# Editing a nanobody against a MarR family regulator

The target is a MarR family transcriptional regulator from Thermoprotei.

Target sequence: MSREERIVIDYFIKNLSVGEILAVKELRLLHRLEDPTRIIDTLIRKGLLEKGAGCISLSRRVRDIISKRDKL

Starting nanobody, numbered sequentially along the chain: EVQLVESGGGLVQAGGSLRLSCVASGITDDSLLMAWYRQPPGNERDWVATILGSYTYYADSVKGRFTVSRDNAKNTLYLQMNSLEPEDTATYYCWDHVGNIWGQGTLVTVSS

Predicted structure:
Amino acid sequence: MSREERIVIDYFIKNLSVGEILAVKELRLLHRLEDPTRIIDTLIRKGLLEKGAGCISLSRRVRDIISKRDKL
Amino acid sequence: EVQLVESGGGLVQAGGSLRLSCVASGITDDSLLMAWYRQPPGNERDWVATILGSYTYYADSVKGRFTVSRDNAKNTLYLQMNSLEPEDTATYYCWDHVGNIWGQGTLVTVSS
Repeated sequence: MSREERIVIDYFIKNLSVGEILAVKELRLLHRLEDPTRIIDTLIRKGLLEKGAGCISLSRRVRDIISKRDKL
Repeated sequence: EVQLVESGGGLVQAGGSLRLSCVASGITDDSLLMAWYRQPPGNERDWVATILGSYTYYADSVKGRFTVSRDNAKNTLYLQMNSLEPEDTATYYCWDHVGNIWGQGTLVTVSS
């Protein structure tokens, strides 16, 4: 498991929907990631994050799991 | 490619403790989302606990008694079960989001 991937996923657990520009800036500056965009793209491909309307958020599947809505 | 193997089940008296292990092999570096489920005899499979990144989530029935954790160096997911009760009797399954796969299960029997 990538340490950088964990940092990014934890960021979006705490900040459920964030503008892409702000998210990349905060991940780079406050969380010291060299290339947050690459990690975000990786997590989108894995189905953990999604993009929409200039924002990045946890995917719907993940949000359902952490809200206890995924009963299966 | 990914394989999950649960272990650590057995027979234990009520009030006792067990630690279950789930060893993941194959392409496991992506396993940010894993979970434990259980299937009591004659019943449907129920969610027990989830680990996502650094965060953990628990079903109300096990909150305060069970702890899920992960050892990234060993690619192993753990379930520490304390204060076990007869209703915890079930086959416990590990699940991994990346492969959407389950292990074979490990049986936990709690006697009074």

All structures here are computed, and every gain or loss in binding is a prediction about the interface rather than a measurement.

## Step 1: Tyr55Ile

The binder's Tyr55, in CDR2, rests against the target's Asp10 and Ile13. With isoleucine there, the variant scores below the starting design, which remains the current lead. The model cannot place it confidently, perhaps because a short, branched side chain cannot cover the same helical surface as a ring.

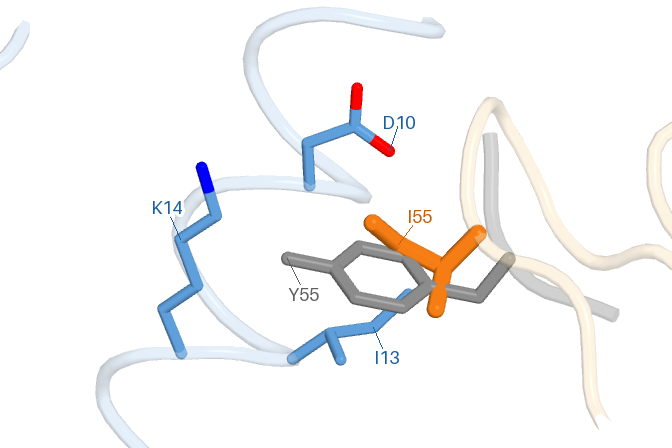
Tyr55Ile beside Asp10, Ile13 and Lys14, with the old side chain in gray, the new one in orange and target residues in blue. In every panel, a dashed line is a polar contact in that particular model; some don't hold up in repeat predictions, and the text doesn't count them.

## Step 2: Asp30Pro, Leu52Glu and Ser54Glu

In CDR1, Asp30 grazes the target's Glu5 and Lys46. In CDR2, Leu52 packs against target Ile9 and Ile13, while Ser54 hydrogen-bonds to Asp10. Changing all three brings a large predicted loss, with no reliable pose. Negative charges beside greasy isoleucines and an aspartate look unfavorable, though the edits cannot be judged separately.

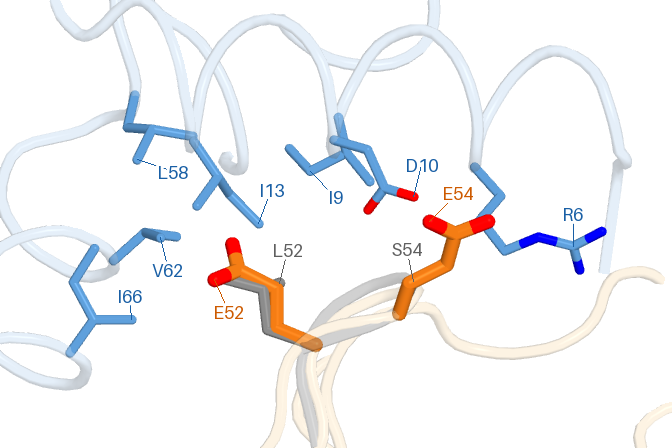
Leu52Glu and Ser54Glu overlaid on the earlier pose, near target Ile9, Asp10 and Ile13.

## Step 3: Asp29Leu

Asp29 in CDR1 only brushes the target's Glu5. Swapping in leucine leaves predicted binding about level, and the edit is not kept. Leu29 finds no consistent partner, suggesting that this position lies at the fringe of the interface.

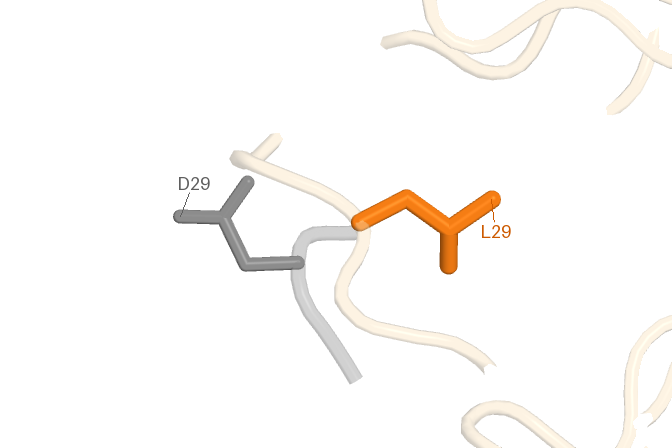
Asp29Leu, with the old binder overlaid on the new pose and no target residue near enough to draw.

## Step 4: Leu52Lys

This time Leu52, which sits against the target's Ile9 and Ile13, changes alone. The lysine variant is much less likely to bind, by the model, and its placement is uncertain. Burying a charge against hydrocarbon side chains is probably too costly.

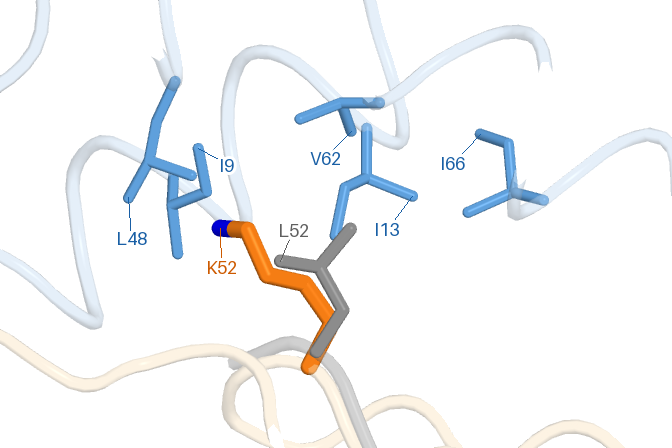
Leu52Lys overlaid on the earlier pose, among target Ile9, Ile13 and Val62.

## Step 5: Asp29Tyr, Leu52Tyr and Ser54Gln

These edits replace Asp29 near the target's Glu5, Leu52 against Ile9 and Ile13, and Ser54, the hydrogen-bond partner of Asp10. The modelled interaction gets much weaker, and no dependable pose emerges. Larger side chains may crowd CDR2 away from the target helix, but no single edit can be blamed.

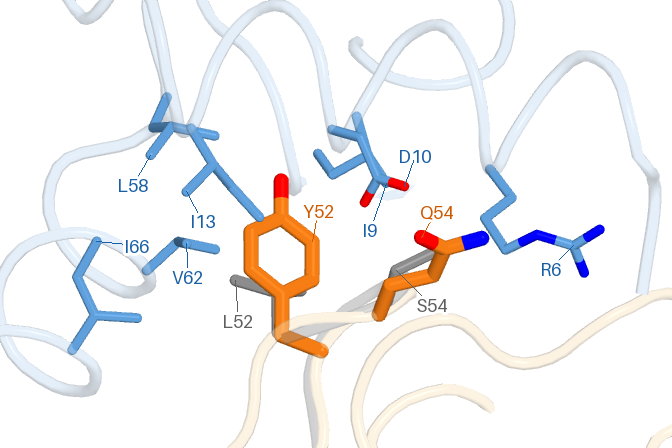
Leu52Tyr and Ser54Gln overlaid on the earlier pose, near target Ile9, Asp10 and Ile13.

## Step 6: Asp30Gly

Glycine removes the side chain of Asp30, which lightly touches the target's Glu5 and Lys46. The variant scores about even with the current lead and is set aside. Gly30 just reaches target Met1, and the aspartate seems to have been contributing little.

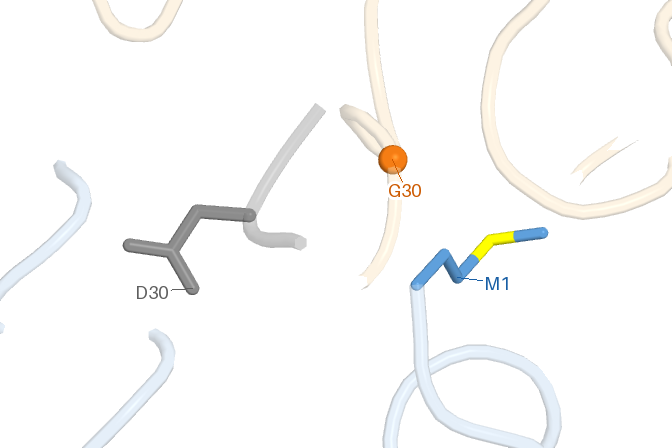
Asp30Gly near target Met1, with the old binder overlaid on the new pose.

## Step 7: Gly53Arg

Gly53 in CDR2 makes glancing contact with the target's Arg6, Ile9 and Asp10. Arginine here gives a predicted loss, and the model settles on no clear arrangement. Although it could in principle pair with Asp10, it may be too long for the gap and repelled by Arg6.

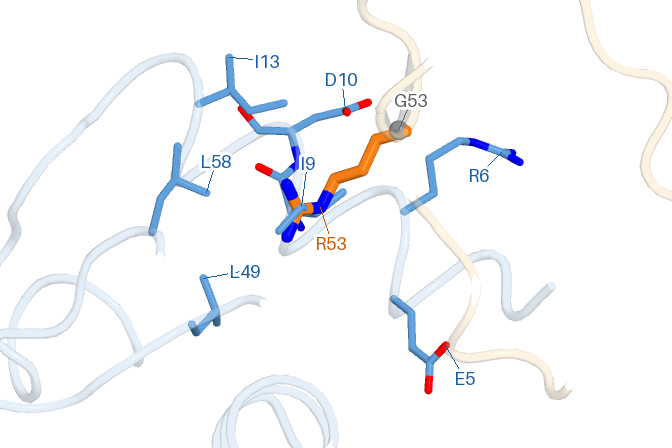
Gly53Arg overlaid on the earlier pose, near target Arg6, Ile9 and Asp10.

## Step 8: Leu32Tyr

Leu32 in CDR1 nestles among the target's Met1, Glu5, Arg6, Ile9 and Leu48. The tyrosine variant scores below the current lead, still the starting design. Its pose is unreliable, and a plausible reading is that the ring is too bulky for this enclosed spot.

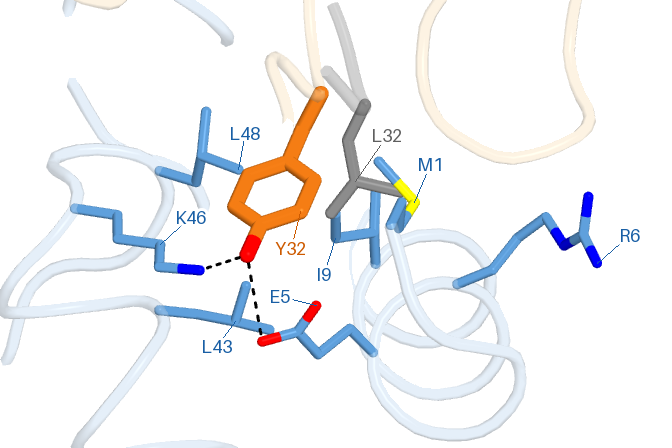
Leu32Tyr among target Met1, Glu5, Arg6, Ile9 and Leu48.

## Step 9: Leu32Pro, Gly53Ala and Gly99Tyr

Leu32 fills the site between the target's Met1, Ile9 and Leu48, Gly53 skims Arg6, Ile9 and Asp10, and Gly99 in CDR3 has no regular partner. Together the edits produce a large predicted gain, and all three enter the new current lead.

Pro32 keeps the contacts with Met1, Ile9 and Leu48, Ala53 packs against Arg6 and Ile9, and Tyr99 makes no lasting contact. The binder's Asp30 also gains a backbone-to-backbone hydrogen bond with target Met1, and its Trp95 meets Ile65. Small nonpolar side chains may let the loops sit more snugly, though this step cannot divide the credit.

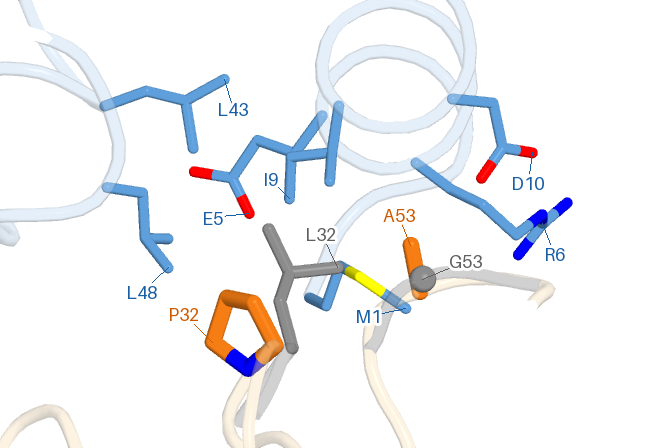
Leu32Pro and Gly53Ala beside target Met1, Arg6, Ile9 and Leu48.

## Step 10: Pro32Leu

Pro32, touching the target's Met1, Ile9 and Leu48, reverts to leucine while the other two edits stay. The modelled interaction weakens, so proline is retained. Leu32 contacts Glu5, Arg6 and Leu48, and the binder's Asp29 and Asp30 lose hydrogen bonds to the Met1 backbone. Proline therefore helps in its own right, possibly by holding CDR1 in a shape that suits the target's N-terminus.

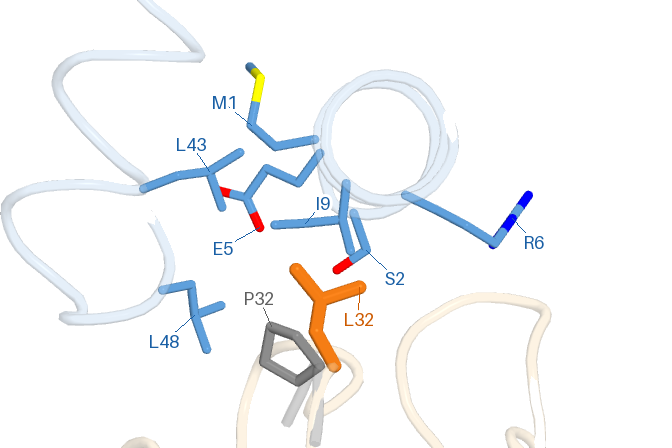
Pro32Leu near target Met1, Glu5, Arg6, Ile9 and Leu48.

## Step 11: His97Phe

His97 in CDR3 lies against the target's Gly47, Leu48 and Arg61. With phenylalanine, the design scores far above the current lead and takes its place. Phe97 keeps those neighbors and adds Val62 and Ile65, so a nonpolar ring likely suits this hydrophobic patch better than polar histidine. The binder's Asp29 also loses its hydrogen bond to Met1 and is no longer close to the like-charged Glu5.

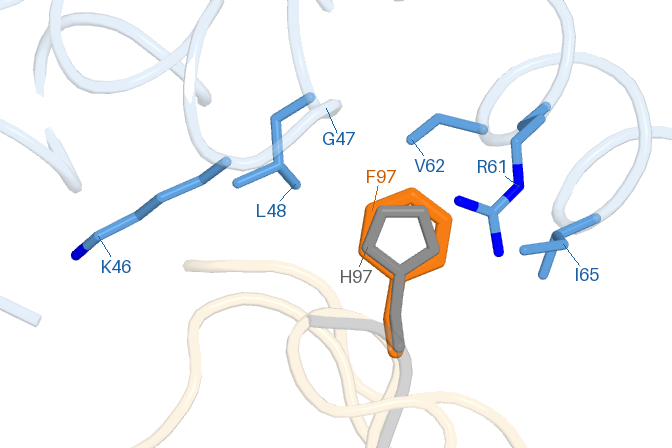
His97Phe among target Gly47, Leu48, Arg61, Val62 and Ile65.

## Step 12: Leu33Ile

Leu33 in CDR1 touches the same patch, at target Leu48, Val62 and Ile65. Changing it to its isomer causes a large predicted loss. Ile33 no longer reaches Ile65, and despite some new contacts elsewhere, the binder's Leu52 comes off Ile9 and its Ala53 off Arg6. Branching closer to the backbone may unsettle a tight fit.

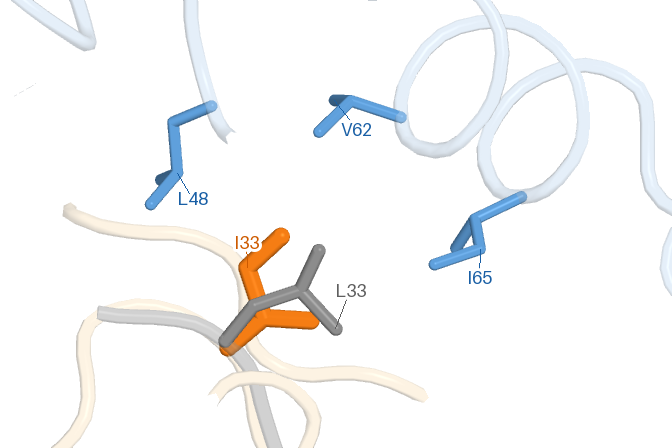
Leu33Ile against target Leu48, Val62 and Ile65.

## Step 13: Leu52Tyr

Tyrosine now replaces Leu52 on its own, opposite the target's Ile9 and Ile13. The variant falls far below the current lead in predicted binding and lacks a trustworthy pose. Taken with the lysine result, this suggests the site needs a side chain both nonpolar and modest in size.

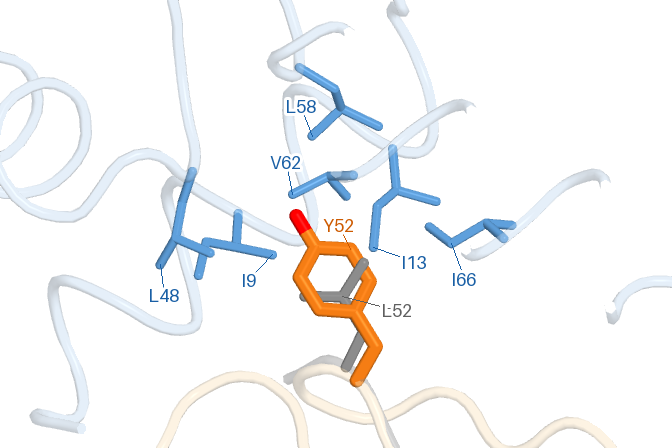
Leu52Tyr among target Ile9, Ile13, Val62 and Ile66.

## Step 14: Ala53Trp

Ala53 tucks against the target's Arg6 and Ile9. Tryptophan makes the design much less likely to bind, by the model. Trp53 keeps both contacts and adds Met1, but the binder's Asp30 loses its hydrogen bonds to Met1, and Ser54 its backbone bond to Asp10. Tyr55 gains a bond to Asp10, apparently too little to compensate. As with arginine, bulk seems to be the problem.

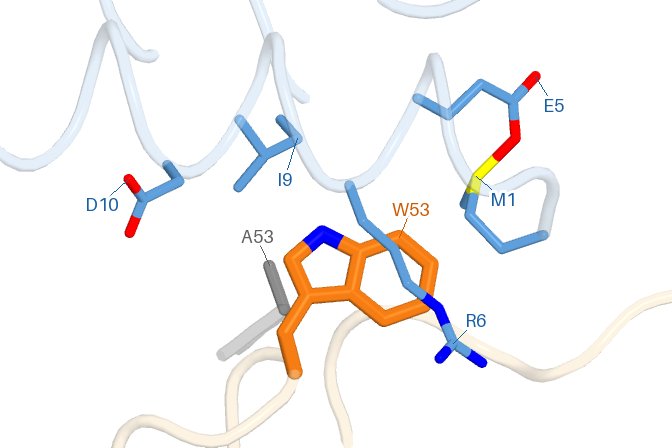
Ala53Trp beside target Met1, Arg6, Ile9 and Asp10.

## Step 15: Pro32Gln, Tyr58Val and Phe97Pro

Pro32 contacts the target's Met1 and Leu48, Tyr58 in CDR2 grazes Arg69, and Phe97 covers the patch from Gly47 and Leu48 to Ile65. The combination scores far below the current lead.

The binder shifts, leaving Gln32 only skimming Arg6 and Val58 without a steady partner. Pro97 touches Ile65 and makes a backbone hydrogen bond to Arg61. Removing two previously helpful residues probably matters, but their shares are unknown.

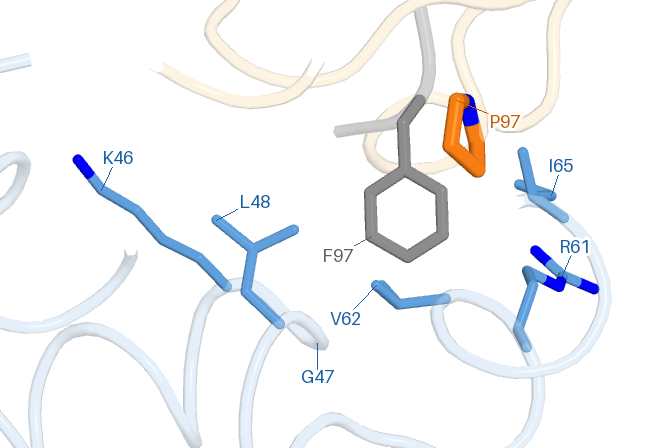
Phe97Pro near target Leu48, Arg61, Val62 and Ile65.

## Step 16: Tyr57Phe

Tyr57 in CDR2 leans on the target's Ile66 and Arg69. Removing its hydroxyl makes no real difference to predicted binding, so tyrosine stays. Phe57 holds on to Ile66 but not Arg69, suggesting that the hydroxyl is dispensable.

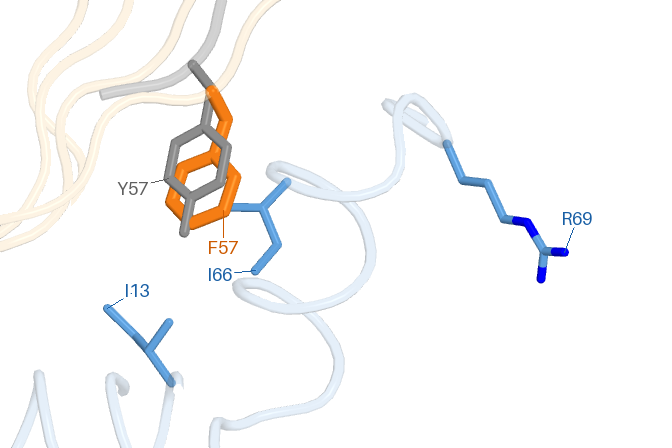
Tyr57Phe near target Ile13, Ile66 and Arg69.

## Step 17: Asp30Asn, Thr50Ser and Phe97Asn

Asp30 hydrogen-bonds to the target's Met1, Thr50 in CDR2 brushes Ile65, and Phe97 spans Leu48, Val62 and Ile65. With these edits, the modelled interaction becomes much weaker.

Asn30 barely meets Met1, Ser50 packs against Ile65, and Asn97 hydrogen-bonds to Arg61 and the Lys46 backbone. The binder's Asp29 also forms a salt bridge with Lys46. The new polar contacts appear not to repay the lost packing, although the edits are not tested apart.

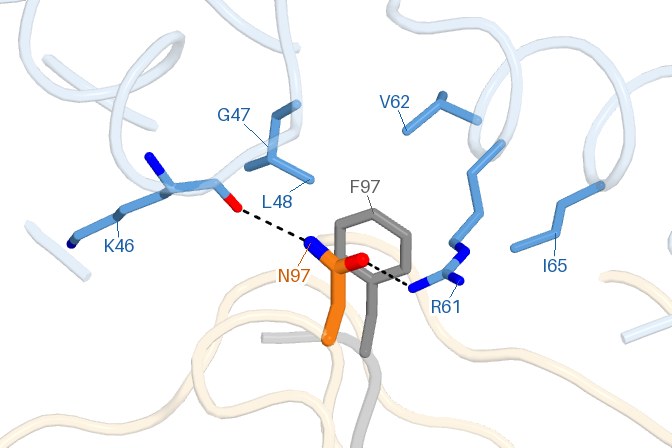
Phe97Asn near target Lys46, Leu48, Arg61 and Ile65.

## Step 18: Pro32Arg

Pro32, seated against the target's Met1 and Leu48, becomes arginine. The result is a large predicted loss. Arg32 gives up that packing and lands near the target's positively charged Lys46. Repulsion and a more flexible loop could both contribute, and a new salt bridge from binder Asp29 to Lys46 does not offset the loss.

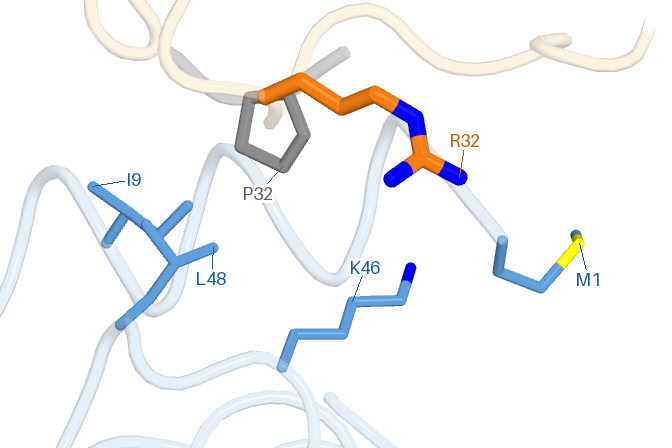
Pro32Arg near target Met1, Ile9, Lys46 and Leu48.

## Step 19: Asp30Leu

Asp30 packs against the target's Met1 and hydrogen-bonds to its backbone through both side chain and main chain. The leucine variant is more likely to bind, by the model, and becomes the current lead.

Leu30 keeps only the main-chain bond, while the binder's Asp29 now packs against Met1 and its Tyr55 leaves Lys14. These contacts do not readily explain the gain, though shedding a charge near the acidic Glu5 might help.

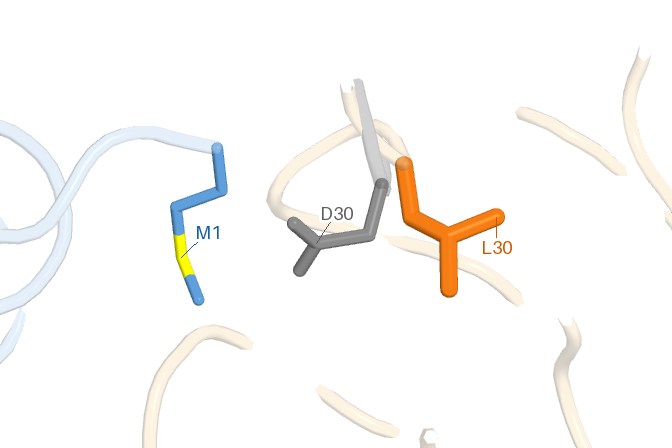
Asp30Leu beside target Met1.

## What the target wants from a binder

The best design comes from step 19 and carries Asp30Leu, Leu32Pro, Gly53Ala, His97Phe and Gly99Tyr. It scores far above the start, with a confidently predicted interface.

Final sequence: EVQLVESGGGLVQAGGSLRLSCVASGITDLSPLMAWYRQPPGNERDWVATILASYTYYADSVKGRFTVSRDNAKNTLYLQMNSLEPEDTATYYCWDFVYNIWGQGTLVTVSS

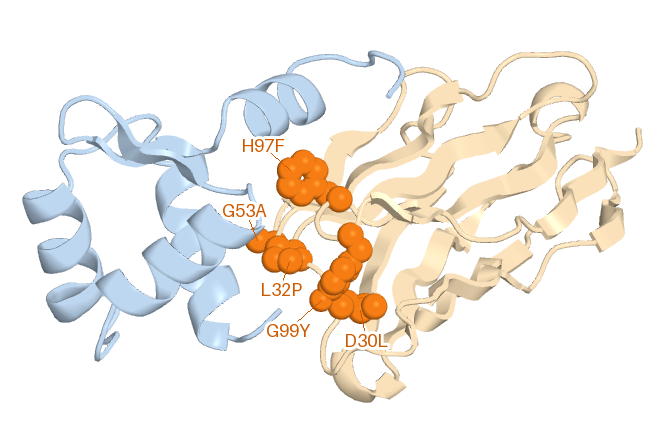
The final complex, with the target in pale blue, the binder in pale orange and side chains that differ from the start as orange spheres.

The predictions favor closely fitted nonpolar side chains on two target surfaces. The patch formed by Leu48, Val62 and Ile65 suits phenylalanine at binder position 97 and leucine, rather than isoleucine, at 33. The helix bearing Arg6, Ile9, Asp10 and Ile13 suits leucine at 52, a small residue such as alanine at 53 and tyrosine at 55. Binder Ser54 supplies hydrogen bonds to Asp10, though it is never changed alone.

Near the target's Met1 and Leu48, the model prefers proline at binder position 32 and leucine at 30, whose backbone bonds to Met1. Either tyrosine or phenylalanine serves at 57 against Ile66, while Tyr99 has no demonstrated role.

The predictions argue against bulk or positive charge at binder positions 32, 52 and 53, and against trading the ring at 97 for a polar side chain.